Side-chain replacements in an antibody Fv against a HicB family antitoxin

The target is a toxin-antitoxin system HicB family antitoxin from an Erysipelotrichaceae bacterium, possibly a single domain of it: MNYPMRLYTVETVEGPEWIAEFVDIFGCVGGGNTAKGALEDALINLEYYLGFVKERGEDIPQPSDYNECNGKIALRLPKSMHRRLLKLSEDEGKSLNQLILDSFERKMGGNE

The starting binder is an antibody Fv with heavy and light variable domains: VH: EVQLQQSGPELVKPGASVKISCKASGYTARYFPINWMKQSPEKSLEWIGEIDMRTGKTTDNQKFKAKATLTVDKSSSTAYMQLKSLTSEDSAVYYCARQHLHYWGQGTSVTVSS VL: DIVLTQSPASLAVSLGQRATISCRASESLGDNPYLAVQWYQQKPGQPPKVLIYATSKLKSGVPARFSGSGSGTDFSLNIHPVEEDDIAMYFCQQSRKLPLTFGGGTKLEIK

Predicted starting complex, target first:
Amino acid sequence: MNYPMRLYTVETVEGPEWIAEFVDIFGCVGGGNTAKGALEDALINLEYYLGFVKERGEDIPQPSDYNECNGKIALRLPKSMHRRLLKLSEDEGKSLNQLILDSFERKMGGNE
Amino acid sequence: EVQLQQSGPELVKPGASVKISCKASGYTARYFPINWMKQSPEKSLEWIGEIDMRTGKTTDNQKFKAKATLTVDKSSSTAYMQLKSLTSEDSAVYYCARQHLHYWGQGTSVTVSS
Amino acid sequence: DIVLTQSPASLAVSLGQRATISCRASESLGDNPYLAVQWYQQKPGQPPKVLIYATSKLKSGVPARFSGSGSGTDFSLNIHPVEEDDIAMYFCQQSRKLPLTFGGGTKLEIK
């Protein structure tokens, strides 16, 4: 399986640290002083993870298929929550879609 | 560079308790459980258990379940191991380690003297 | 619990020669090398240092004169050529089943 990976730096009090992250597998990350080191670290952790999952008979997370994302999802809401969103939409002058997007941006960290 | 910094040596009397700390550094510290090992002078290394740094959930070696309690302070990325009802059999060097035991702390010597 | 039996308990080897340390498991460690055996070097007053992981993979920064091999129940660590810096204790460790367990250790000396 080919899992998508992000490779990036973060600033720490001790300087920049390279991070490699398999975005579909929570906690499957690697770190290091170089991009290569972080990548190698993450790949080792992926192999350990896959070995444990296989040995324990657990479900393996499916890799995301970013090419099939069309930007649409269907939501089911409790009636009371739907009512509250409609009121908030009116009070703030924003569409329901935009209110939801703003909330997702905060949860995901947003692009700055 | 993953670093695990343990608390200093302990000299204690039988029946007392001690609490050993293990501070994990680095951005990825919260993603890896902390494992604890005991190494006595005449015995090999023994695995005590592990603790998930995010949830505090433990997986314990049954042999040590009554002796050792593992906890975590999430805000400081610090794991703790409390050893209780100490006897001379508990005198050892205790290590923390993470990432499939690839990275080890410097060790904490515990000496239980009568 | 899986018992790991290391042999020999002590080994004296001439500089430049080969040292071989055996680790035998009380049951098969299976087909996934990442769950099988990991090898450590420990010098006095220091924590264990990973030399070999996933049975045969060399940890970054470890000299190529260290190698690991094995499968099933029988695993070995080879050091060739042996150098003065290799005087230490050596341990094997299994990750196949909890609790994680370690071998009893092998002391390497230069004769």

The site has two parts. Target strands carrying Val10, Glu17, Ile19 and Val29, with the loop residues Phe26 and Gly27, meet the first two heavy-chain CDR loops. A helical surface running from target Asp41 to Glu55 meets the third heavy-chain loop and the light chain, offering both acidic groups and the hydrophobic Ile44, Tyr48 and Phe52.

Nobody has measured binding here: every structure and outcome is computed by a predictive model. Numbering runs sequentially along each chain and follows no antibody scheme. Each trial modifies the current lead, the best design so far, which at first is the starting Fv.

Trial 1. The replacement is light-chain Tyr34Arg, where the tyrosine rests against target Glu47 and Tyr48. Under it, the interface is predicted to become neither stronger nor weaker, so the lead stands. The arginine forms a salt bridge with Glu47 and touches Leu50 and Gly51, while neighboring light-chain residues reach target Lys54. The new charge pair may only compensate for the lost packing on Tyr48.

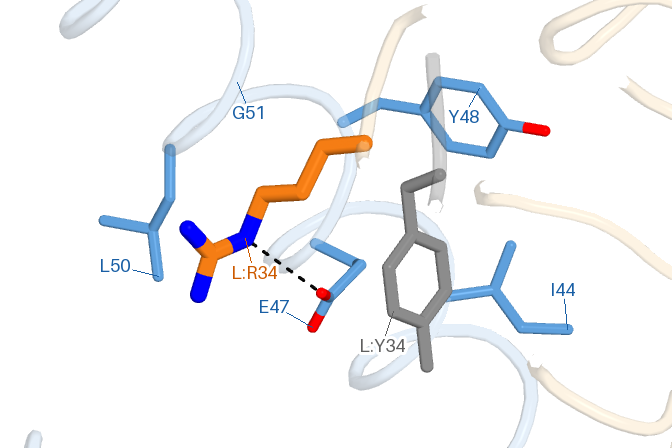
Light-chain Tyr34Arg near target Glu47, Tyr48, Leu50 and Gly51, with the old side chain gray, the new one orange and target residues blue. Each close-up shows one of several predicted models, with close polar atoms joined by dashes; the discussion ignores those that don't recur across predictions.

Trial 2. Heavy-chain Tyr31Phe is paired with heavy-chain His100Pro. The tyrosine lies on target Gly27 and Val29, and the histidine on Tyr48 and Phe52. With both replacements, the binder is expected to grip the target about the same, and neither is kept. The phenylalanine preserves the tyrosine's contacts, while the proline retains only Tyr48. Heavy-chain Gln99 and His102 lose hydrogen bonds, but heavy-chain Arg98 engages target Asp41 and Asn45, so gains and losses may cancel.

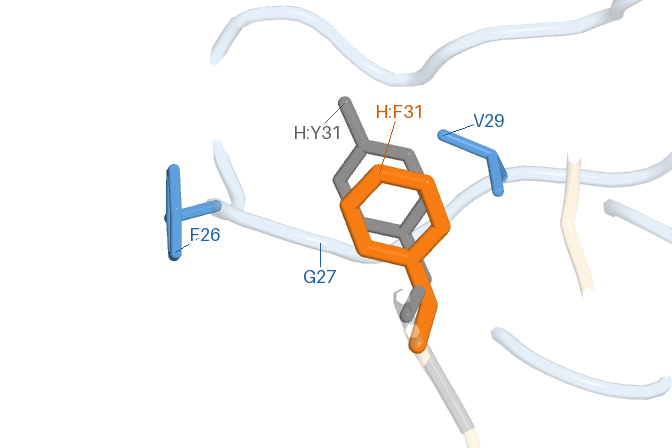
Heavy-chain Tyr31Phe beside target Phe26, Gly27 and Val29.

Trial 3. Heavy-chain Tyr27His comes with light-chain Tyr53Ser. The first tyrosine covers target Val10 and Ile19 and makes a backbone hydrogen bond to Glu17; the second leans on Ile44. Introduced into the current lead, the pair produces a predicted loss in binding and is dropped. The variant has no reliable placement on the target, so its contacts cannot be read. Smaller, more polar side chains plausibly cover these hydrophobic spots poorly, but either replacement could be responsible.

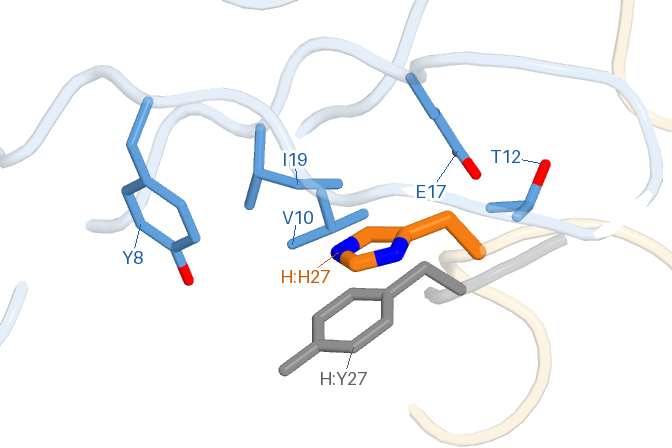
Heavy-chain Tyr27His, overlaid on the earlier design's pose, near target Val10, Glu17 and Ile19.

Trial 4. Heavy-chain Tyr103Arg replaces a ring that only grazes target Asp41. Predicted affinity shows no departure from the current lead, which stays. The arginine does form a salt bridge with Asp41. Charged groups give up favorable contact with water when they pair, which may explain why this bridge brings no net benefit.

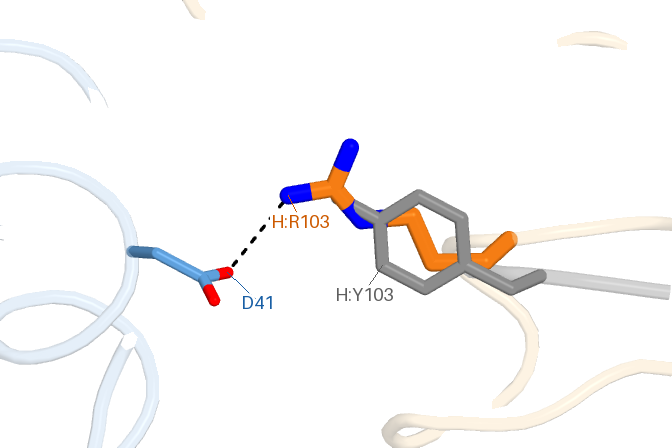
Heavy-chain Tyr103Arg with target Asp41.

Trial 5. Heavy-chain Arg54Gln is combined with light-chain Leu35Ile. The arginine lies against target Phe26, and the leucine against Phe52 and Glu55. Under these replacements, the modelled interface is about as strong as before, and the lead is unchanged. The isoleucine keeps both of the leucine's partners, while the glutamine makes no lasting contact. This suggests that the arginine's contact with Phe26 is a minor one.

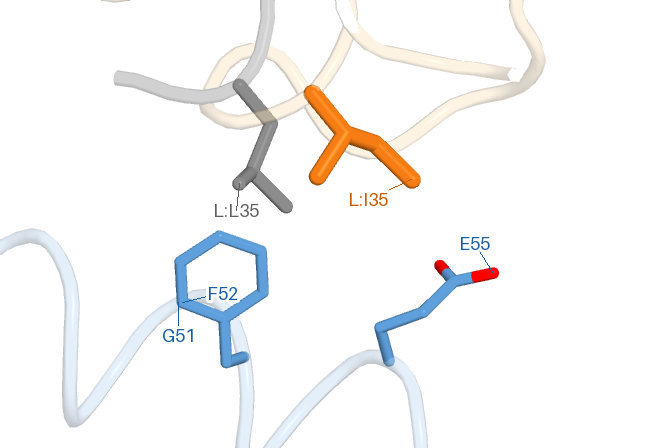
Light-chain Leu35Ile near target Gly51, Phe52 and Glu55.

Trial 6. Heavy-chain His100Leu and light-chain Tyr53Val exchange two rings for aliphatic side chains. The histidine sits on target Tyr48 and Phe52, the tyrosine on Ile44. With this pair, the binder is predicted to grip the target worse, and it is set aside. No dependable bound arrangement emerges. Both variants lacking light-chain Tyr53 have fared poorly, which hints that its ring matters, although each carries a second replacement.

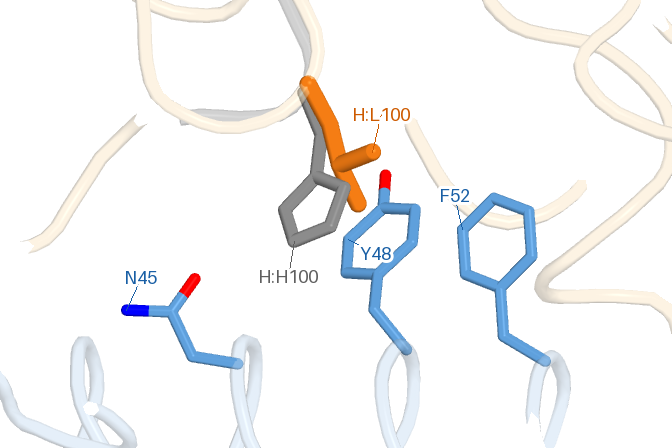
Heavy-chain His100Leu, overlaid on the earlier design's pose, near target Asn45, Tyr48 and Phe52.

Trial 7. Light-chain Ala36Gly removes a methyl group from a residue with no consistent target contact. Introduced into the current lead, it produces no net change in computed binding and is not retained. The glycine also stays clear of the target. Light-chain Tyr34 picks up target Gly51, apparently too small an adjustment to matter.

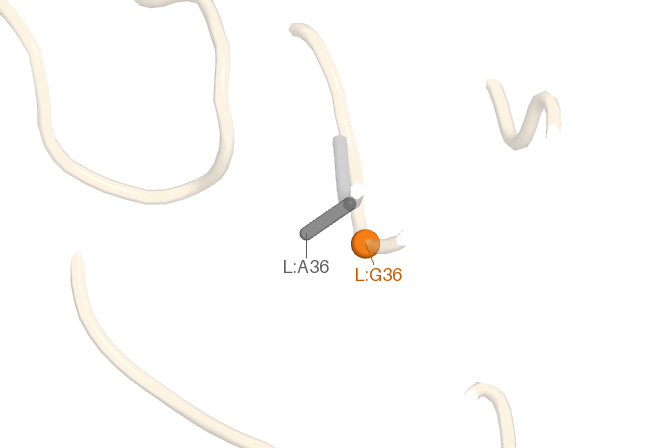
Light-chain Ala36Gly, with no target residue near enough to be drawn.

Trial 8. Heavy-chain His100Tyr accompanies light-chain Tyr34Thr. The histidine contacts target Tyr48 and Phe52, and the tyrosine Glu47 and Tyr48. Predicted affinity improves, and this variant becomes the current lead. The new heavy-chain tyrosine keeps both aromatic partners and extends to Asn45. The threonine hydrogen-bonds to Glu47 and fits against Glu47, Tyr48 and Gly51, while light-chain Lys57 gains a salt bridge to Glu47. A larger ring on one side of Tyr48 and a compact polar residue on another may suit the helix, but their shares of the gain are unresolved.

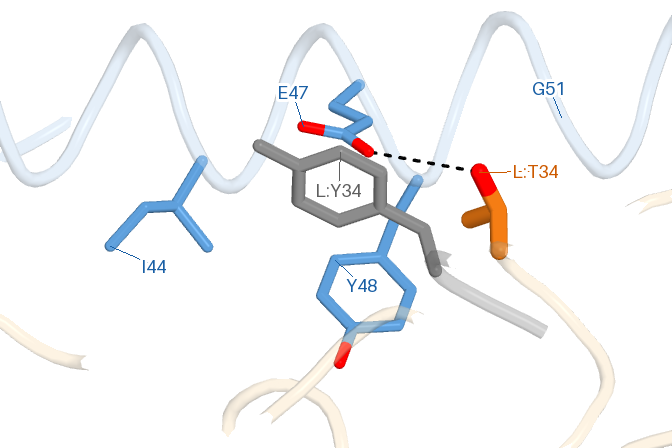
Light-chain Tyr34Thr near target Ile44, Glu47, Tyr48 and Gly51.

Trial 9. Heavy-chain Phe32His is made together with heavy-chain Tyr100Asp. In this lead the phenylalanine touches target Asn45, and the tyrosine spans Asn45, Tyr48 and Phe52. Under the pair, the interface is expected to weaken, so both are discarded. The histidine merely brushes Val29 and Asn45, and the aspartate holds only Tyr48. Reduced packing at either position could contribute, as could adding negative charge near an acidic helix.

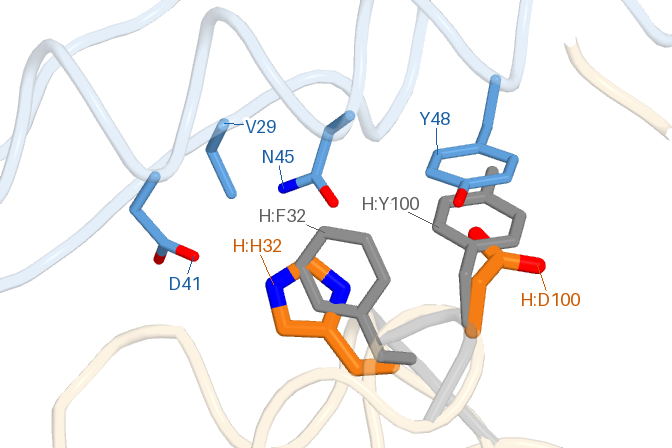
Heavy-chain Tyr100Asp and Phe32His near target Val29, Asp41, Asn45 and Tyr48, with the old binder overlaid on the new pose.

Trial 10. Heavy-chain Tyr100Leu alone replaces the ring lying across target Asn45, Tyr48 and Phe52. With it, the modelled binder grips the target worse, and the tyrosine stays. The leucine still reaches Tyr48 and Phe52 but loses Asn45. Hydrophobicity alone therefore seems unable to match the tyrosine, whose broad, flat surface probably fits this patch more fully.

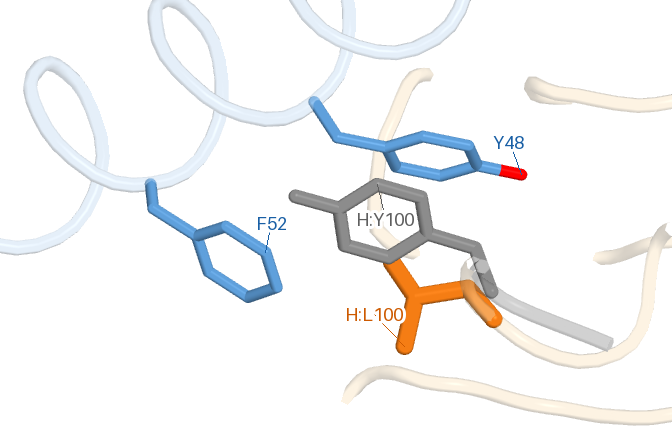
Heavy-chain Tyr100Leu beside target Tyr48 and Phe52, with the old binder overlaid on the new pose.

Trial 11. Heavy-chain Gln99Glu alters an amide that hydrogen-bonds to target Asp41 and Asn45. Introduced into the current lead, it leaves predicted binding about level and is not adopted. The glutamate keeps the bond to Asn45 but places its negative charge near Asp41. One would expect repulsion, and the contacts do not explain the absence of a penalty.

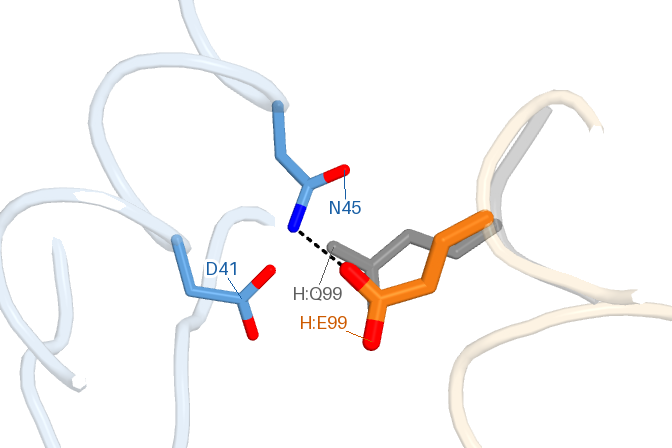
Heavy-chain Gln99Glu with target Asp41 and Asn45.

Trial 12. Light-chain Ser60Pro replaces a serine that hydrogen-bonds to target Glu40. Computed affinity rises above that of the current lead, and the proline is carried forward. Its ring settles against Glu40 and Ile44. The serine's hydrogen bond goes, as do the bond from light-chain Thr34 to target Glu47 and the packing of heavy-chain Gln99 on Asn45. Nonpolar contact with Ile44, perhaps helped by a stiffer loop, appears to outweigh these losses.

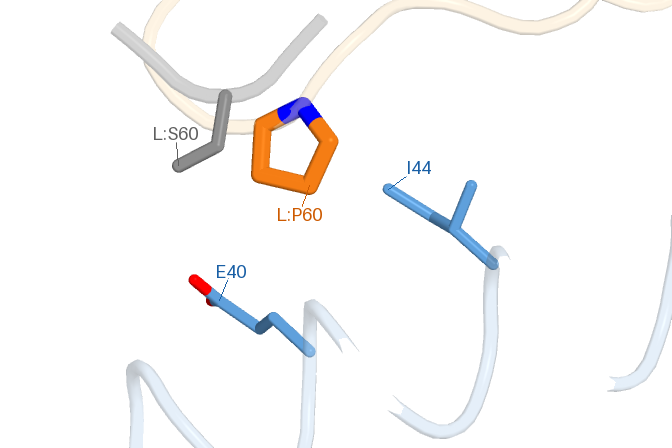
Light-chain Ser60Pro with target Glu40 and Ile44.

Trial 13. Light-chain Leu35Phe enlarges the side chain that meets target Phe52 and Glu55. Under this replacement, the interface is predicted to become weaker, so leucine remains. The phenylalanine keeps both partners and adds Gly51, and light-chain Asn32 gains a hydrogen bond to Glu55. These contacts do not account for the decline. Since isoleucine is tolerated in trial 5, the ring may simply be too bulky.

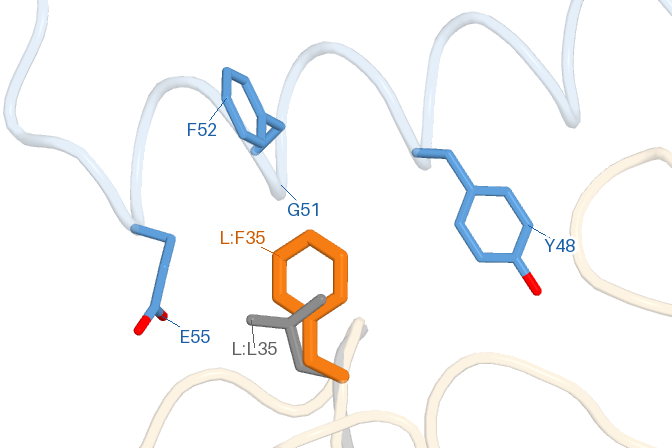
Light-chain Leu35Phe near target Tyr48, Gly51, Phe52 and Glu55, with the old binder overlaid on the new pose.

Trial 14. Heavy-chain Tyr100Arg replaces a ring that, in this lead, rests on target Tyr48 and Phe52. With it, the binder is expected to hold the target less well, and the lead stands. The arginine touches only Tyr48, although light-chain Asn32 again bonds to target Glu55. Losing Phe52 is unlikely to be the whole reason, since the proline variant loses it without a net cost and leucine keeps it yet declines. More probably, a flexible charged chain fits this aromatic patch less well than tyrosine.

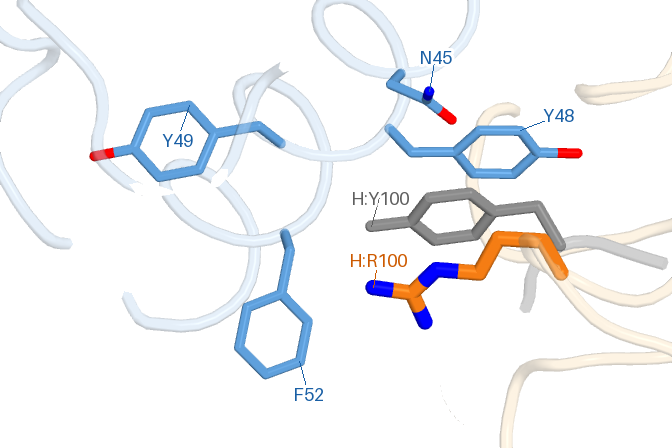
Heavy-chain Tyr100Arg near target Asn45, Tyr48, Tyr49 and Phe52.

Trial 15. Heavy-chain Gly26Ser adds a side chain where the glycine only skims target Glu17. Introduced into the current lead, it produces a predicted gain in binding and is kept. The serine hydrogen-bonds to Glu17, and heavy-chain Tyr31 now also reaches target Phe26. A small hydroxyl suits a carboxylate, and the bond plausibly steadies this loop against the strands.

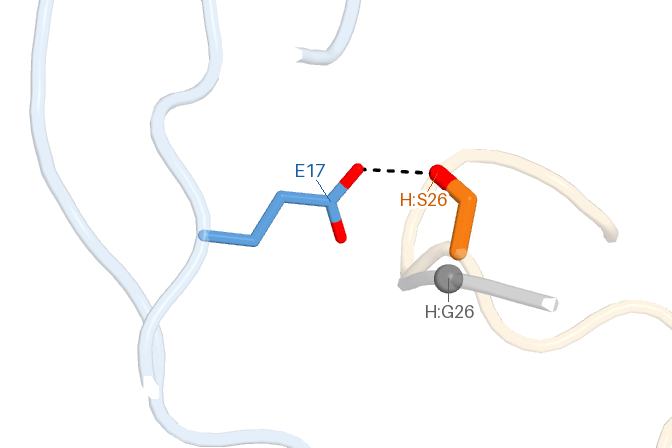
Heavy-chain Gly26Ser with target Glu17.

The best design overall carries heavy-chain Gly26Ser and His100Tyr with light-chain Tyr34Thr and Ser60Pro. It is predicted to bind far better than the start, though confidence in its modelled interface is only moderate.

Its sequence is: VH: EVQLQQSGPELVKPGASVKISCKASSYTARYFPINWMKQSPEKSLEWIGEIDMRTGKTTDNQKFKAKATLTVDKSSSTAYMQLKSLTSEDSAVYYCARQYLHYWGQGTSVTVSS VL: DIVLTQSPASLAVSLGQRATISCRASESLGDNPTLAVQWYQQKPGQPPKVLIYATSKLKPGVPARFSGSGSGTDFSLNIHPVEEDDIAMYFCQQSRKLPLTFGGGTKLEIK

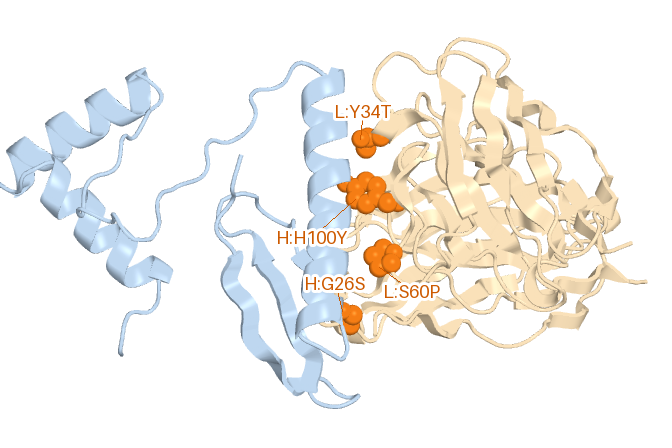
The final complex, with the target pale blue, the binder pale orange and side chains that differ from the start shown as orange spheres.

On the target helix, the predictions favor close packing around Tyr48, Phe52 and Ile44. Heavy-chain position 100 prefers tyrosine to leucine or arginine, light-chain 35 suits a medium aliphatic side chain, and light-chain 60 prefers proline to serine. Threonine at light-chain 34 and the ring of light-chain Tyr53 fit this picture, though neither is tested in isolation. Heavy-chain Arg98 and light-chain Lys57 and Arg96 pair with target Asp41, Glu47 and Glu55, respectively.

On the strands, the predictions favor a small hydrogen-bond donor at heavy-chain 26 for target Glu17, and the best design retains aromatic rings at heavy-chain 27, 31 and 32 over the target's valines and Ile19. They argue against bulk at light-chain 35, charge at heavy-chain 100 and shrinking the interface rings in pairs, and they give no reason to expect that an extra salt bridge alone will help.